Client: This site on Alpha-Rep4 is mostly helical, with hydrophobic side chains lying among charged ones. How does a nanobody cover the former while satisfying the latter?

The target is: MLGSVQYAGGENEVDRIERVDNRNSEDITDINNSEKVHSLIQVLMGNDDGRTRADAAMSLGEIGDASAIEPLIKALNDKDDRVRVGAAVALGRICDAKTVNPLIEALNDSVSMVRQLAAFSLSRIGDPRAVNPLIEALDDE

The starting nanobody is: QVQLQESGGGLVQAGGSLRLSCAVSGIIYDNYDAYWYRQAPGKQRELVAIILELNIPFYADSAKGRFTISRDNTKNTVYLQMDNLKPEDTAVYYCNALYNGVFYWGQGTQVTVSS

Folding the sequences together gives this model.
Amino acid sequence: MLGSVQYAGGENEVDRIERVDNRNSEDITDINNSEKVHSLIQVLMGNDDGRTRADAAMSLGEIGDASAIEPLIKALNDKDDRVRVGAAVALGRICDAKTVNPLIEALNDSVSMVRQLAAFSLSRIGDPRAVNPLIEALDDE
Amino acid sequence: QVQLQESGGGLVQAGGSLRLSCAVSGIIYDNYDAYWYRQAPGKQRELVAIILELNIPFYADSAKGRFTISRDNTKNTVYLQMDNLKPEDTAVYYCNALYNGVFYWGQGTQVTVSS
């Protein structure tokens, strides 16, 4: 019995999160995903190093929560190319029409891997707006 | 639980070849993205190659045309074939997998390219 605090302020979702590390329940999984997405967005938009921010971007893409779309679109303009790579992958996984124009712009990124992943993500989304930009990008690759 | 184990590193002369292996356990063979990173002395860890769904590969400029990432589904193993190695390829190479929003890392394998 970890002290009698167990029902003192039970409305705090932080207390629920702390249980997640020790449990494997469906309710905890749902809370964990929502809080995990929020935490990853804060990392992506924060002041951590580029690798940490890039990892957050890629993880957000695999989770696929739509709340990450706007942060990931901003991350396509990050100064760190690893963050731009992660954002391009992630946006293709979320597969939302809002991401098409930003990904088209990423086809002109100075870094080849960003261009490659933007093209792949656009092909996954399949929006007609990308057809001509993708044809142009194939000549570049 | 997910485990990654790299092997295949070593000492090689410039112009030579090595194949790195990353044995993956705890994930089904096509259910994760895989990455190769490297870290040279005094430098930040950098991305070398990615293999995504449908085994579609992507490469950093430093790797294009010389390195090939691939996955053997029967062995659940990710490979990095490195050809025409140069001294600047000297680094510790790390395998990663991204699965369910979590990155898993191997221990790294040293590649040393002598001139």
């Amino acid at each position: 019995m970890l002290g009698s605090v167990q029902y003192a302020g039970g409305e705090n979702e932080v207390d629920r999160i702390e249980r997640v590390d020790n449990r494997n329940s469906e309710d905890i999984t749902d809370i964990n995903n929502s809080e995990k997405v929020h935490s990853l967005i804060q990392v992506l938009m924060g002041n951590d190093d580029g690798r940490t921010r890039a990892d957050a971007a890629m993880s957000l893409g695999e989770i696929g929560d739509a709340s990450a779309i706007e942060p990931l679109i901003k991350a396509l303009n990050d100064k760190d190319d690893r963050v731009r790579v992660g954002a391009a992958v992630a946006l293709g996984r979320i597969c939302d029409a809002k991401t098409v124009n930003p990904l088209i712009e990423a086809l002109n990124d100075s870094v080849s891997m960003v261009r490659q992943l933007a093209a792949f993500s656009l092909s996954r989304i399949g929006d007609p707006r990308a057809v001509n930009p993708l044809i142009e990008a194939l000549d570049d690759e | 639980q997910v485990q990654l184990q790299e092997s295949g590193g070593g000492l090689v002369q410039a112009g030579g070849s090595l194949r790195l292996s990353c044995a993956v356990s705890g994930i089904i063979y096509d259910n994760y993205d895989a990455y190769w990173y490297r870290q040279a002395p005094g430098k930040q860890r950098e991305l070398v190659a990615i293999i995504l769904e449908l085994n579609i590969p992507f490469y950093a400029d430093s790797a294009k045309g010389r390195f090939t990432i691939s996955r053997d589904n029967t062995k659940n193993t990710v490979y990095l074939q490195m050809d025409n190695l140069k001294p600047e390829d000297t680094a510790v190479y790390y395998c990663n997998a991204l699965y369910n929003g979590v990155f898993y890392w191997g221990q790294g394998t040293q590649v040393t390219v002598s001139s």

Consultant: Structures and outcomes here are computed rather than measured, with each mutation's effect inferred from the predicted interface. Numbering is sequential along each chain, not by an antibody scheme.

Client: What does F58L do in the binder's CDR2?

Consultant: It ranks worse than the start. F58 rests against target Q116, L117 and F120; leucine loses F120, and the pose shifts. The ring's reach probably matters.

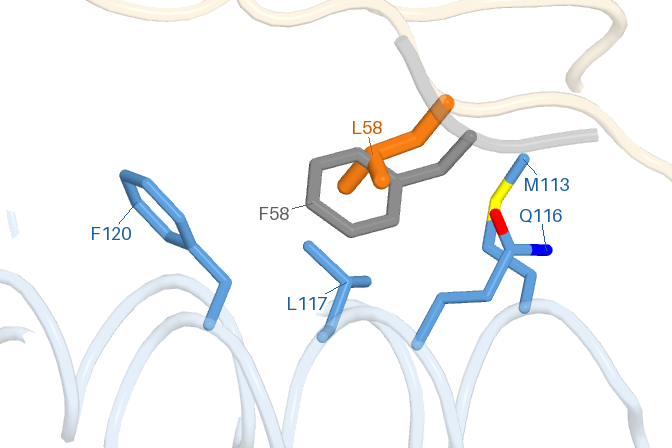
F58L is shown with the old side chain gray, the new one orange, and target M113, Q116, L117 and F120 blue. Here and below, any dashes link polar atoms that lie close in one sampled model; some don't hold up in repeat predictions, and the text doesn't count them.

Client: And L98H, in CDR3?

Consultant: Predicted affinity is lower. Histidine meets target M58 and E62 as leucine does, but the pose moves. A polar ring may suit the methionine less well.

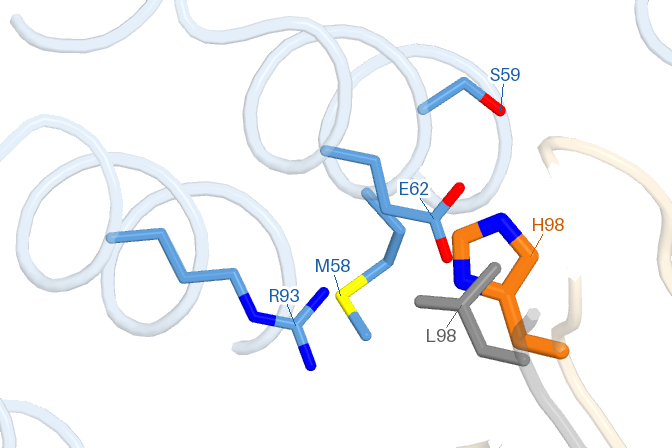
L98H appears with target M58, S59, E62 and R93.

Client: How about L52Y, in CDR2?

Consultant: The modelled interface deteriorates. Tyrosine adds target V89 and L117 to leucine's contact with F120, but the pose shifts, binder I50 leaves target M113, and binder G101 loses its hydrogen bond to target E62. The added bulk seems to displace other contacts.

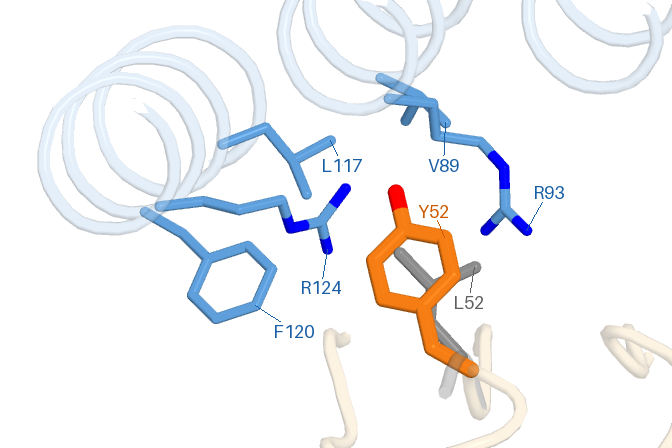
L52Y is overlaid on the new pose, with target V89, L117 and F120.

Client: What happens with G101A, in CDR3?

Consultant: It ranks better and becomes the best design so far. Alanine keeps the backbone hydrogen bonds to target S59 and E62 and also touches target I63. Its methyl group plausibly adds hydrophobic contact without disturbing the loop.

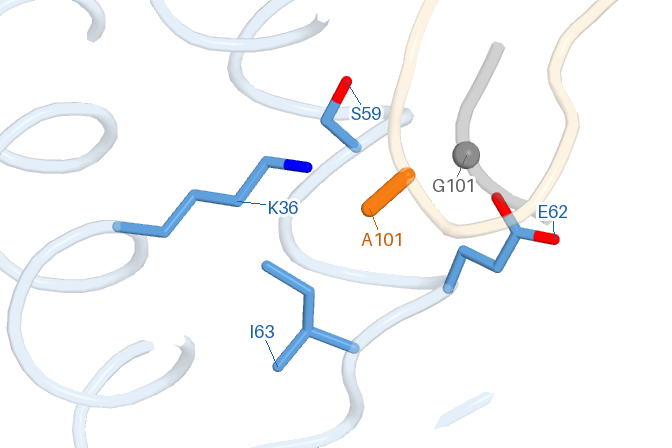
G101A is drawn with target K36, S59, E62 and I63.

Client: On that background, what about F58P?

Consultant: That is a large predicted loss. No reliable pose emerges, so the new contacts are unknown. Proline removes the ring that covers target Q116, L117 and F120, and may also distort the backbone.

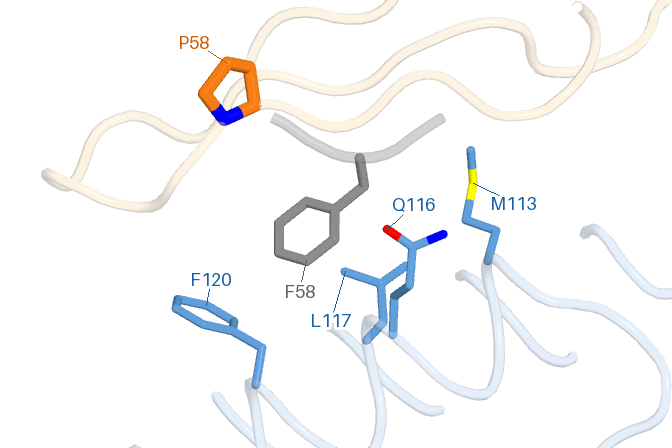
F58P is placed on the earlier pose, beside target M113, Q116, L117 and F120.

Client: How does L54E/V102L fare, changing CDR2 and CDR3 together?

Consultant: The modelled interface improves, and both mutations carry forward. L54 has no stable partner, whereas E54 forms salt bridges with target R93 and R124. L102 gives up valine's contact with target E18, the pose shifts, and binder Q44 loses its hydrogen bond to target R82. Charge pairing is an attractive explanation, but no variant separates the two mutations.

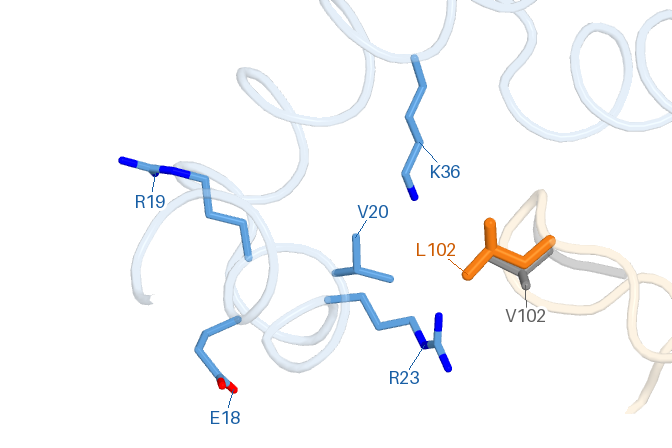
V102L is shown with target E18, R19, V20, R23 and K36.

Client: And F103H, in CDR3?

Consultant: Predicted affinity is higher, making this the best design so far. Histidine preserves phenylalanine's packing against target D55 and M58 while adding hydrogen bonds to target S59 and the D55 backbone. Binder Q44 also regains target R82. A ring that can hydrogen-bond appears to suit this partly polar patch.

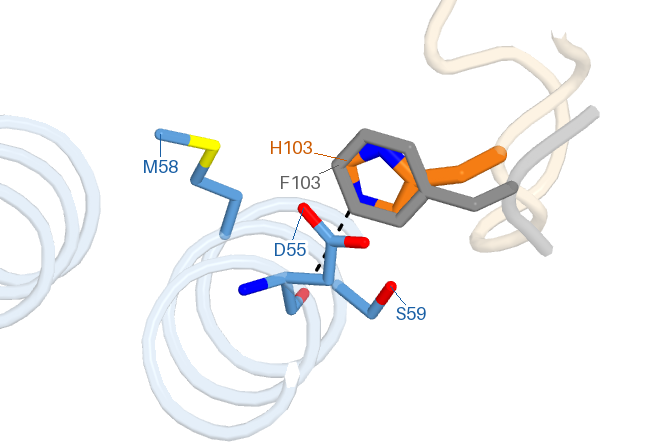
F103H appears beside target D55, M58 and S59.

Client: What does I56P do in CDR2?

Consultant: It is predicted to be deleterious. Proline loses isoleucine's contact with target F120. Binder N55 meets that ring instead, but both salt bridges from binder E54 disappear, suggesting that the loop is reshaped.

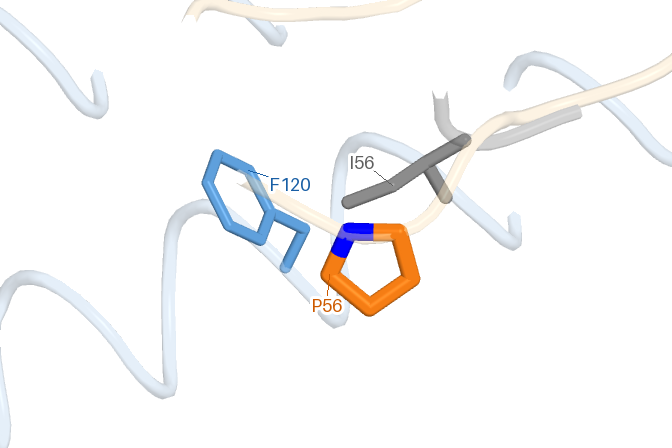
I56P is drawn with target F120.

Client: What about L98F?

Consultant: It ranks far worse. Phenylalanine still lies against target M58 and E62, but binder E54 loses target R93, binder A101 loses target I63, and binder H103 loses its bond to the target D55 backbone. Binder F58 gains target M113, yet the larger ring at 98 seems to unsettle too much else.

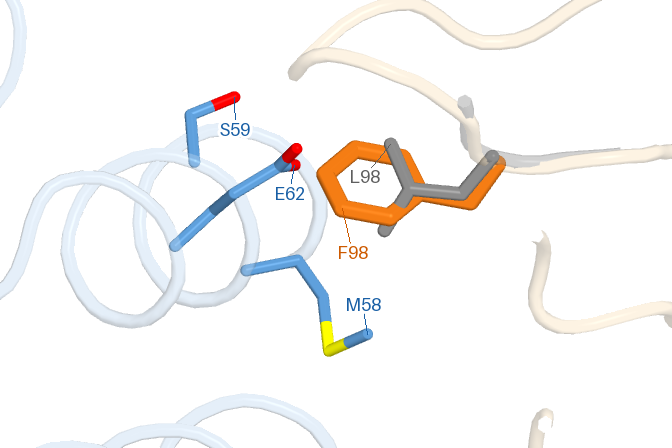
L98F is overlaid on the new pose, with target M58, S59 and E62.

Client: And D30N, in CDR1?

Consultant: It is predicted to be neutral and is not kept. Neither residue makes a lasting contact with the target, which probably explains why removing the charge matters little.

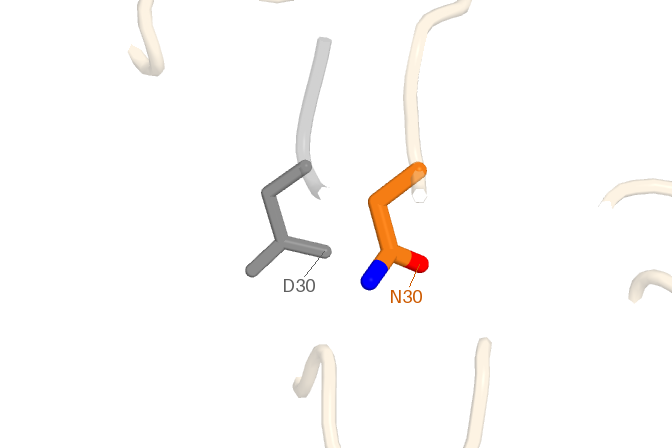
D30N is shown with no target residue near enough to draw.

Client: How does N100D fare in CDR3?

Consultant: The ranking is about the same, so N100 stays. Both residues hydrogen-bond to target E62 through their backbone, which this mutation leaves available.

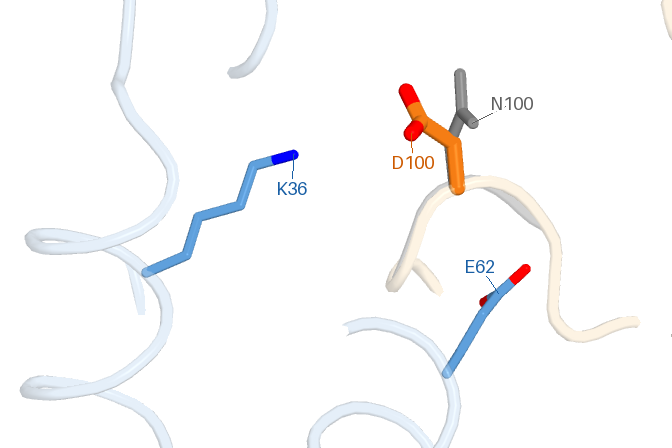
N100D is overlaid on the new pose, with target K36 and E62.

Client: What happens with L98A/A101G?

Consultant: Predicted affinity is much lower. A98 no longer holds target M58 or E62. G101 only grazes target K36 and S59, losing alanine's hydrogen bonds and its contact with target I63. Binder D33 also comes near the like-charged target E62. CDR3 appears to lose its footing, though the blame cannot be divided between the mutations.

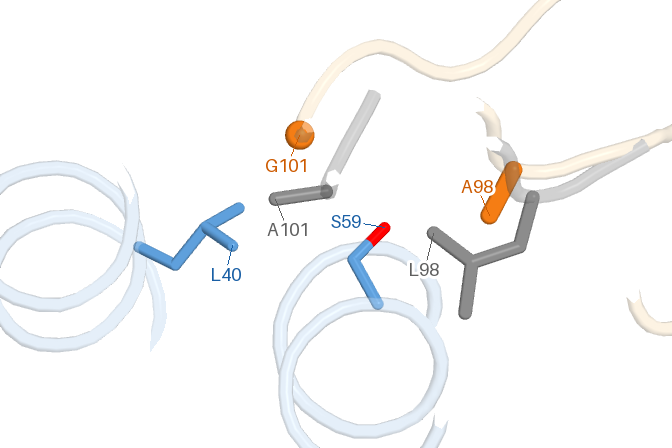
L98A/A101G is overlaid on the new pose, with target L40 and S59.

Client: And Y35G, in CDR1?

Consultant: This variant ranks worse. Glycine loses tyrosine's contact with target M58, and binder H103 leaves that methionine too, although binder I50 gains target L117. The tyrosine may help organize the packing there.

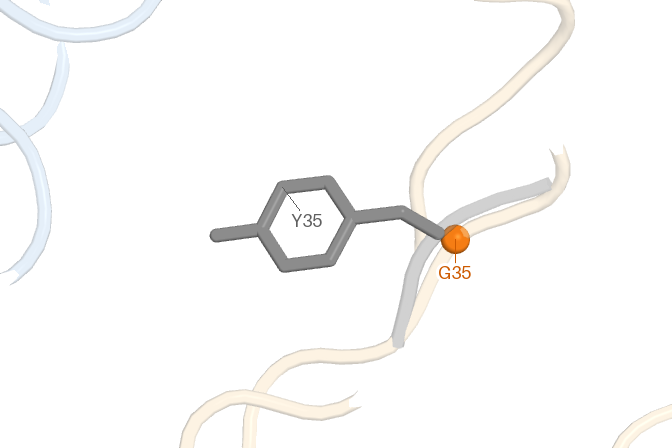
Y35G is overlaid on the new pose, with no target residue near enough to draw.

Client: What does L98H do on the best design so far?

Consultant: The modelled interface deteriorates sharply. Histidine keeps target M58 and E62 and adds a hydrogen bond to the latter. However, binder A101 trades target I63 for E18, binder H103 exchanges its bond to the target D55 backbone for another to that residue, and binder Q44 loses target R82. New contacts, including binder L102 against target D15, apparently do not offset the rearrangement.

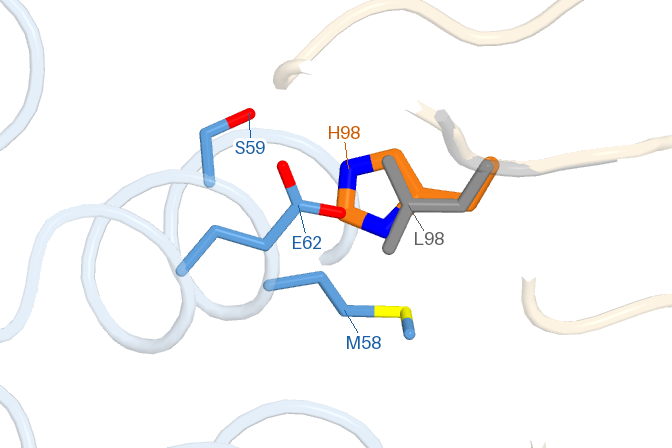
L98H is overlaid on the new pose, beside target M58, S59 and E62.

Client: How about L52W?

Consultant: It is a predicted loss. Leucine here touches target V89 and F120; tryptophan keeps F120 but swaps V89 for G92, R93 and L117. In the binder's framework, R45 loses its backbone bond to target R82, and W105 leaves target R51. As with tyrosine, a large ring seems to cost contacts elsewhere.

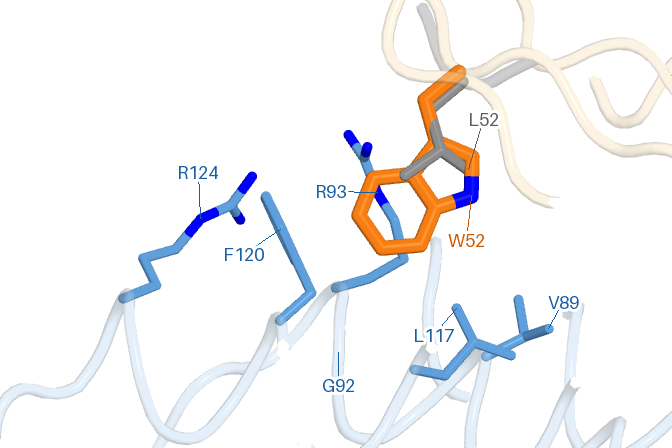
L52W is overlaid on the new pose, with target V89, G92, R93, L117 and F120.

Client: Which design comes out best overall?

Consultant: The one carrying L54E/G101A/V102L/F103H. It ranks far better than the start, and its interface is predicted with confidence.

Its sequence is: QVQLQESGGGLVQAGGSLRLSCAVSGIIYDNYDAYWYRQAPGKQRELVAIILEENIPFYADSAKGRFTISRDNTKNTVYLQMDNLKPEDTAVYYCNALYNALHYWGQGTQVTVSS

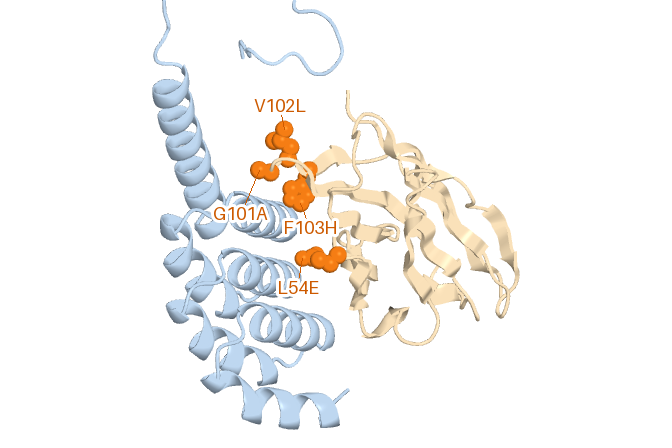
The final complex shows the target pale blue, the binder pale orange and the changed side chains as orange spheres.

Client: So what does this target want from a binder?

Consultant: The predictions favor closely fitted cover for two hydrophobic patches. Around target M113, L117 and F120, that means an aromatic F58 and aliphatic L47, I50, L52 and I56 on the binder. Around target M58, it means binder Y35 and especially L98, where every replacement tried ranks worse.

At the polar edges, they favor binder H103, which both packs and hydrogen-bonds, and a small A101, whose backbone meets target S59 and E62. Acidic binder D33 and E54 pair with target R93, and E54 also with R124, though its predicted benefit is seen only together with V102L.

They disfavor rings at binder positions 52 and 98, proline at 56 or 58, and stripping side chains away from target M58. An added contact is a poor guide if existing ones are lost with it.